# A Minibinder at the Sheet Edge of a YbgC/YbaW Thioesterase

The starting design was a 74-residue minibinder modelled against a Bacteroidales acyl-CoA thioester hydrolase of the YbgC/YbaW family. All structures and binding effects described here were computed, and none was measured.

Target sequence: MKELEDVCCVQVRFSEIDSMRRVWHGTYLTYFEDGRESFGRHYPGIGYADMQRAGIYAPVYEVKVRYYAPLFINDKVEIHTHYVYKLGARLDYTYQVYRDSDHTLCAEGSTIQLFIDPQGNLMTELPAYYQAWQQKYLMLDE

Starting binder: SDDFYTLEYVRKESSDFLDFLKKKFKDKDVSISISVENFDDDDPNLVSFSLTINSNDFDSYDEFYSFADEFDPS

Predicted complex (target, then binder):
């Protein structure tokens, strides 16, 4: 199976700093979102605009983060986003977050998104636009 | 030398974050849970965070992608 990955960089913002003068632990969820947005630009057809066009939402169902080292106000952040193929109507990514200056692994994590149809119901079948995207970018034996 | 995230600190901050999320989604039929654990017996500063948002009834949920940056941890 072909590995799909993306790398993007962001700047730590002052509003992201907690009372201990380091990036707040929840900010990594926003970094993961930045990573997904960048990934969608790299591999078009699975992004927010594609979901809107299909009338389908893909909210985050689960996010997990492991923290290894801090980020500070003047740091640049390098976000690595990896698509994880799973059978079914789900969208899985893993992430690594590095401090750009010294390449320290600061955090790693994962997200799972599920699909919601225009009626607000959880989808159990693979959305057509996502199936088309998989066929375009993955070498699945089907 | 700065101490990194401690289990106690992340749990306290996550409790505040959970309260924020419950207020944000108070008009929605959602279940929100947060778990904070130490994941390495050899290093007590290695902390993991898990968030699950489960809903049976969604309308438009554009804010799910950026709900974390609306919270001010200061």
């Amino acid at each position: 199976m072909k590995e799909l990955e993306d790398v993007c960089c962001v700047q730590v913002r002052f509003s992201e700093i907690d009372s201990m003068r380091r990036v707040w632990h929840g900010t990594y969820l926003t970094y993961f979102e930045d990573g997904r947005e960048s990934f969608g630009r790299h591999y078009p057809g699975i992004g927010y605009a594609d979901m809107q066009r299909a009338g389908i939402y893909a909210p985050v169902y689960e996010v997990k983060v492991r923290y290894y080292a801090p980020l500070f106000i003047n740091d640049k952040v390098e976000i690595h986003t990896h698509y994880v193929y799973k059978l079914g109507a789900r969208l899985d990514y893993t992430y690594q977050v590095y401090r750009d200056s010294d390449h320290t692994l600061c955090a790693e994590g994962s997200t799972i998104q599920l699909f919601i149809d225009p009626q607000g119901n959880l989808m159990t079948e693979l959305p057509a636009y996502y199936q088309a995207w998989q066929q375009k970018y993955l070498m699945l034996d089907e | 030398s700065d101490d990194f995230y401690t289990l106690e600190y992340v749990r306290k901050e996550s409790s505040d974050f959970l309260d924020f999320l419950k207020k944000k989604f108070k008009d929605k039929d959602v279940s929100i849970s947060i778990s904070v654990e130490n994941f390495d017996d050899d290093d007590p500063n290695l902390v993991s965070f898990s968030l699950t948002i489960n809903s049976n009834d969604f309308d438009s949920y554009d804010e799910f992608y950026s709900f974390a940056d609306e919270f001010d941890p200061s």

The binder's second strand paired with an edge strand of the target, its Val47, Phe49, Leu51 and Ile53 making backbone hydrogen bonds to target Tyr67, Val65, Val63 and Tyr61. Its N-terminal loop and first helix lay over the target surface around Trp24 and His25, while its second helix faced target Leu29 and Glu33. Each design was compared with the parent sequence, meaning the best found up to that point.

## The N-terminal loop and the helices

With Y5D+L51T in the sequence, predicted affinity fell steeply. Binder Tyr5 had rested against target Arg22, His25 and Tyr67, and Leu51 had belonged to the paired strand. The variant could not be placed reliably on the target. Both substitutions traded hydrophobic bulk for polarity, and either could have been responsible.

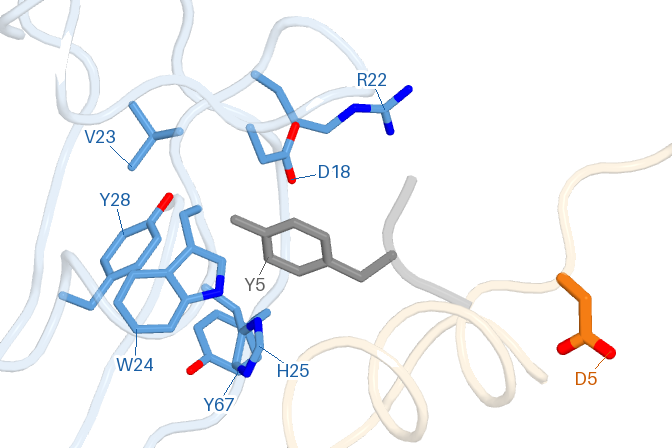
Y5D overlaid on the parent's pose near target Arg22, His25 and Tyr67, with the old side chain gray, the new one orange and target residues blue. Dashes in these pictures mark polar contacts in a single prediction; the text goes by what most predictions agree on, which may be fewer bonds.

The D3P+E13D+Y65F variant was predicted to associate far less readily than its parent. It too lacked a dependable pose. Proline has no amide hydrogen to donate, which may have mattered where the backbone of binder Asp3 bonded to target Arg22. Phenylalanine lacks the hydroxyl of Tyr65, which had hydrogen-bonded to target Gln113. Glu13 had only grazed the target.

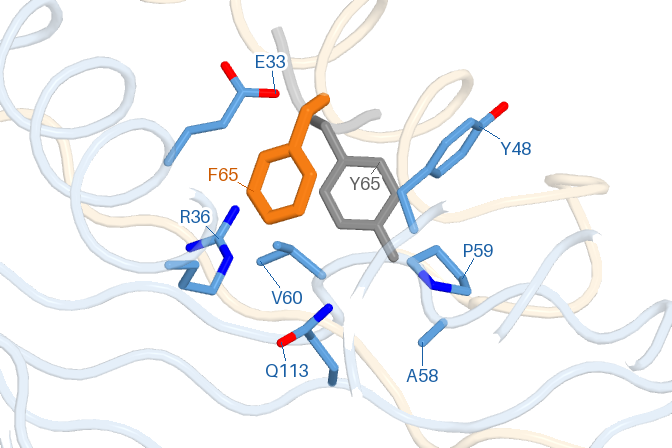
Y65F overlaid on the parent's pose near target Glu33, Arg36 and Gln113.

The main effect of S15K+Y61S was to strengthen the predicted interaction, and this design became the parent sequence. Neither binder position touched the target consistently, before or after. Binder Tyr65, however, moved its packing from target Glu33 to Ala58 and Pro59, so the benefit may have come indirectly through a resettling of the second helix.

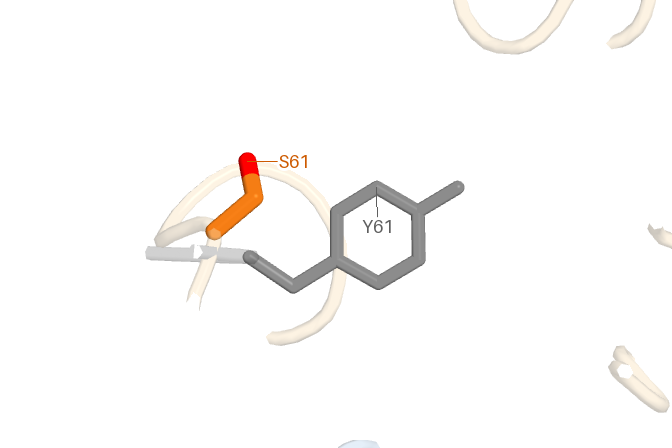
Y61S in the binder, with no target residue close enough to be drawn.

E13Q left predicted binding about as it was and was not retained. Like the glutamate, the glutamine only brushed target Trp24 and His25, now with Ser19 as well. Charge at this peripheral position apparently counted for little.

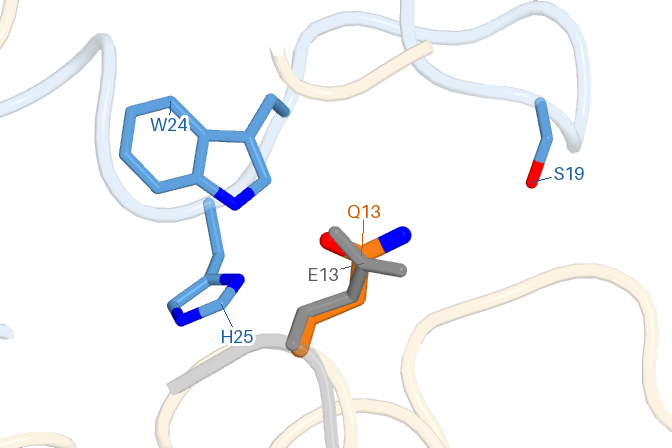
E13Q beside target Ser19, Trp24 and His25.

Once E13Q+F67Y+D69K was introduced, computed affinity rose, and all three substitutions were carried forward. Binder Gln13 now leaned on target His25, while Tyr67 made no lasting contact. Asp69, which in the starting design lay near the like charge of target Glu33, gave way to a lysine that formed a salt bridge with it and packed against Thr30. This charge reversal was the most plausible source of the gain, although it was not tested alone.

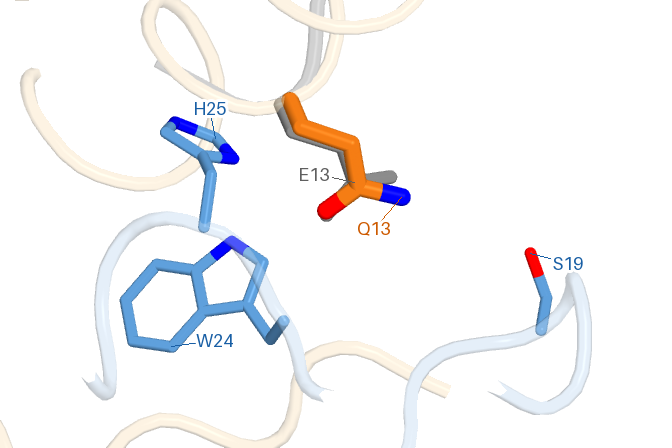
E13Q, as part of the triple change, near target Ser19, Trp24 and His25.

The Y5L variant was expected to associate about as readily as its parent and was set aside. Leucine kept the contact with target Tyr67 but gave up the packing on Arg22 and His25 and the hydrogen bonds to the Val23 and His25 backbone. Those interactions therefore seemed dispensable, at least while the side chain remained hydrophobic.

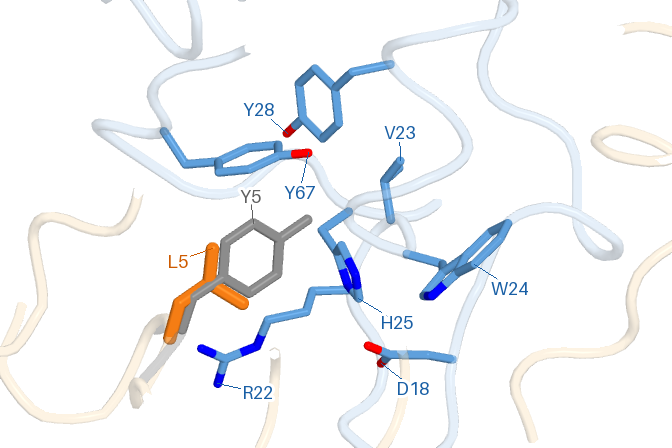
Y5L among target Arg22, Val23, His25 and Tyr67.

## The paired strand and its surroundings

I53D+N56L greatly weakened the modelled interaction. Binder Asp53 preserved the backbone pairing with target Tyr61, and Leu56 reached target Tyr61, Leu114 and Leu122, where asparagine had merely skimmed Gly120. Far from these sites, binder Phe4 lost its hold on target Tyr67, Tyr68 and Ala69. Aspartate is a poor strand former and costly to bury, which may have outweighed the added packing.

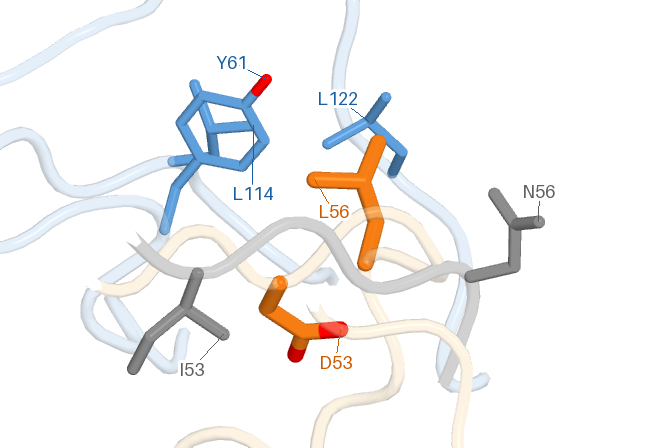
I53D+N56L near target Tyr61, Leu114 and Leu122, with the old binder overlaid on the new pose.

F17M in the first helix also sharply reduced predicted binding. Methionine still lay against target Trp24, as phenylalanine had, so the contacts did not explain the loss. The rigid ring may have fitted the indole better or supported the binder's own core.

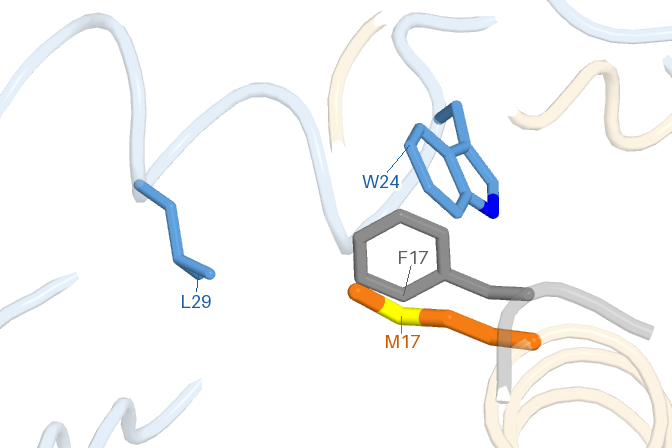
F17M beside target Trp24 and Leu29.

With F39M in place, predicted affinity was lower. Binder Phe39, in a loop, had spanned target Arg66 and Tyr68, whereas methionine reached only Arg66. A flat aromatic face probably suited the tyrosine better than a flexible chain did.

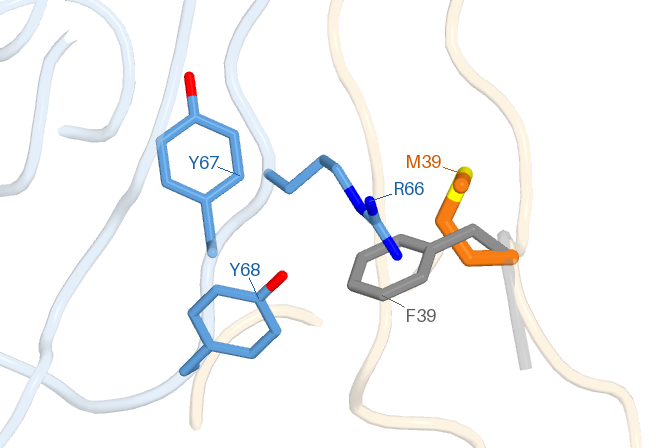
F39M next to target Arg66, Tyr67 and Tyr68.

## The helical face and the sheet beside it

The Q13Y+Y65E+S74R variant was predicted to associate less readily than its parent. Binder Tyr13 gained contacts with target Asp18, Ser19 and Met20, while Arg74 remained marginal. Tyr65 had packed against target Glu33, Arg36 and Val60; its replacement formed a salt bridge with Arg36 but brought a negative charge close to Glu33. The pose also shifted, with binder Tyr5 displacing Phe4 at target Tyr68 and Ala69, so no single cause could be assigned.

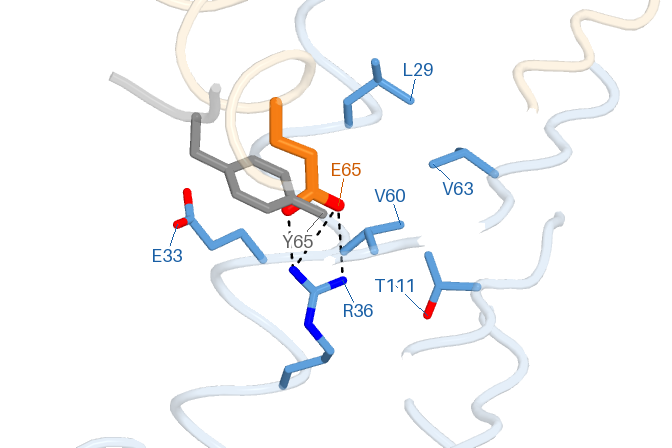
Y65E near target Leu29, Glu33 and Arg36.

F49L+L51A+P73K severely weakened the computed interaction. Both strand positions kept their backbone hydrogen bonds, but leucine lost the packing of binder Phe49 against target His25, Leu29 and Tyr67. Lys73 likewise gave up the proline's contacts with target Asp18 and Trp24. Strand pairing evidently could not make up for the combined loss of side-chain packing.

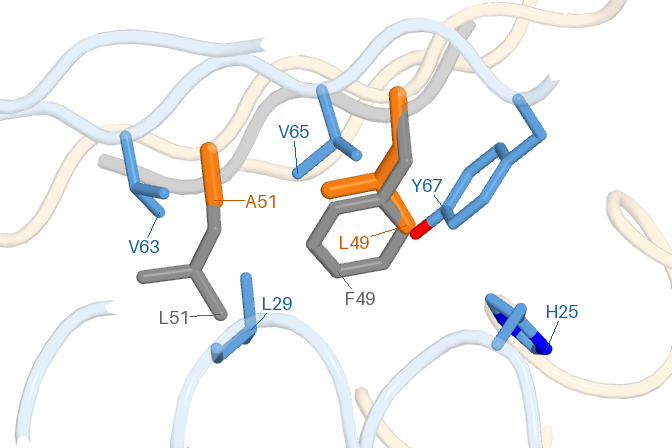
F49L+L51A facing target His25, Leu29, Val63, Val65 and Tyr67.

A68V strengthened predicted binding and entered the parent sequence. Alanine had scarcely reached target Trp24 and Thr30, whereas valine packed against both. Its two additional methyl groups appeared to fill a small gap beneath the binder's second helix.

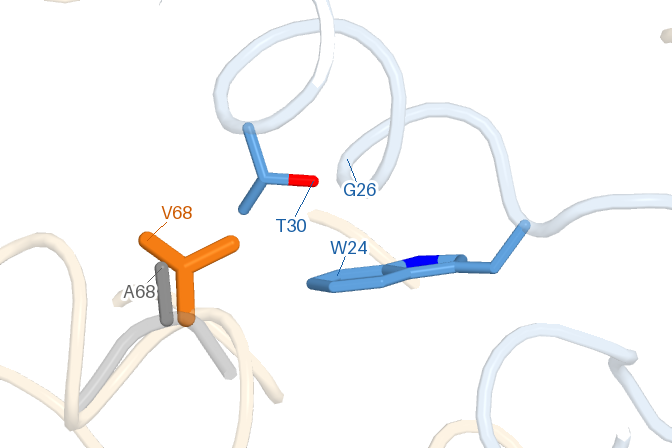
A68V beside target Trp24, Gly26 and Thr30.

When K69F was introduced, modelled affinity dropped. Phenylalanine retained the packing on target Thr30 but could not form the salt bridge to Glu33. This single change supported the inference that positive charge was the useful feature of binder Lys69.

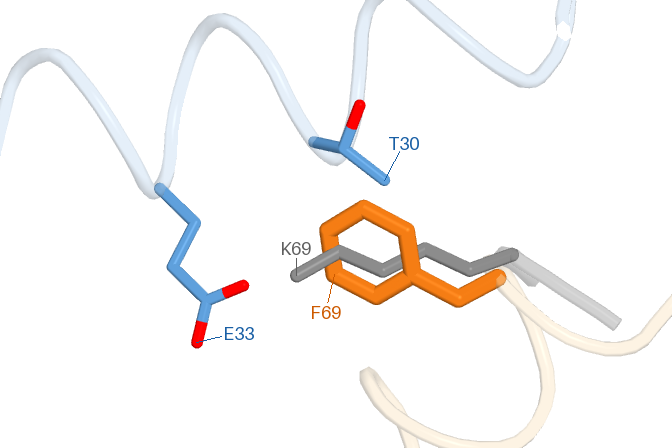
K69F next to target Thr30 and Glu33.

The V47D+Y65Q variant was expected to associate far less readily than its parent. Binder Asp47 lost the backbone pairing with target Tyr67, and binder Phe39 and Leu46 both parted from Tyr68, suggesting that this end of the sheet had loosened. Gln65 made hydrogen bonds to target Thr30 and the Leu29 backbone, but gave up the tyrosine's contacts with Arg36 and Val60.

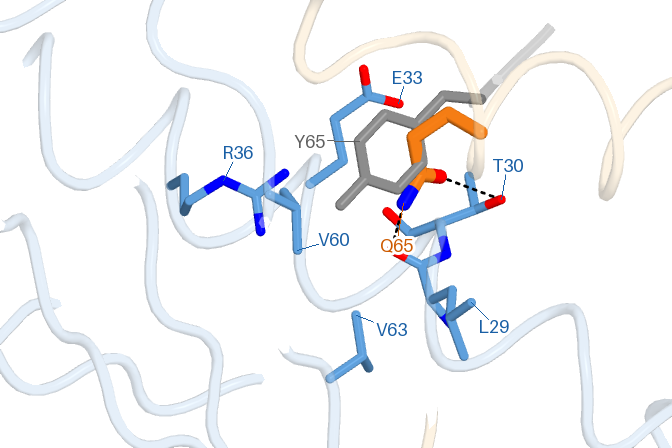
Y65Q among target Leu29, Thr30, Glu33 and Arg36.

## The margins of the interface

D2P+S60V strengthened the predicted interaction, and both substitutions were kept. Binder Asp2 and Ser60 had only glanced against target Arg22 and Pro59, respectively, and neither replacement made a persistent contact. The interface thus offered no explanation, although an effect on the binder's own conformation was possible.

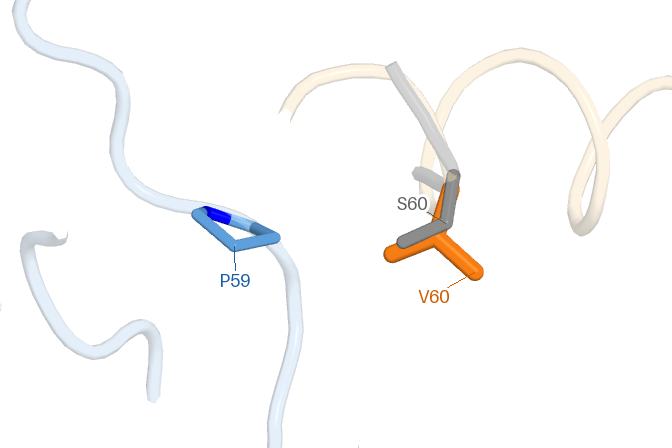
S60V near target Pro59.

S50G+F58W left computed binding essentially unchanged and was not adopted. Binder position 50 remained in faint contact with target Val63 and Lys64. Tryptophan kept the contact of Phe58 with target Tyr57 and extended to Ile116, but the larger ring brought no net benefit in this pairing.

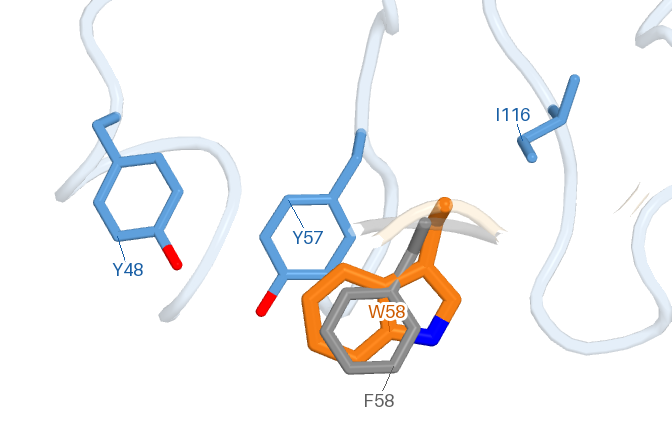
F58W near target Tyr48, Tyr57 and Ile116.

## The resulting interface

The best design carried D2P+E13Q+S15K+S60V+Y61S+F67Y+A68V+D69K. It was predicted to bind far better than the starting design, with a confidently modelled interface.

Final binder: SPDFYTLEYVRKQSKDFLDFLKKKFKDKDVSISISVENFDDDDPNLVSFSLTINSNDFDVSDEFYSYVKEFDPS

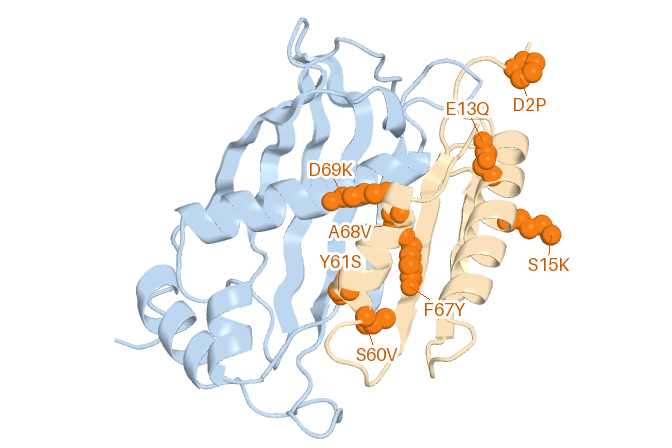
The final complex, with the target pale blue, the binder pale orange and side chains that differ from the start shown as orange spheres.

The predictions favored a binder that paired with the target's edge strand through positions 47, 49, 51 and 53 and kept hydrophobic side chains there. Every design that put a polar or smaller residue at these sites fared much worse, though always alongside other changes. Around the sheet, the models preferred phenylalanine at binder position 17 against target Trp24 and at 39 against Arg66 and Tyr68, with methionine a poor substitute at both. Position 5 accepted either tyrosine or leucine. Phe4, Phe49, Tyr65 and Pro73 supplied further packing and appeared worth preserving, although their contributions were never isolated.

On the second helix, the predictions favored valine at binder position 68 against target Trp24 and Thr30, and lysine at 69 opposite Glu33. They argued against aspartate in the paired strand, acidic side chains near target Glu33, and giving up established aromatic packing for new contacts at the periphery.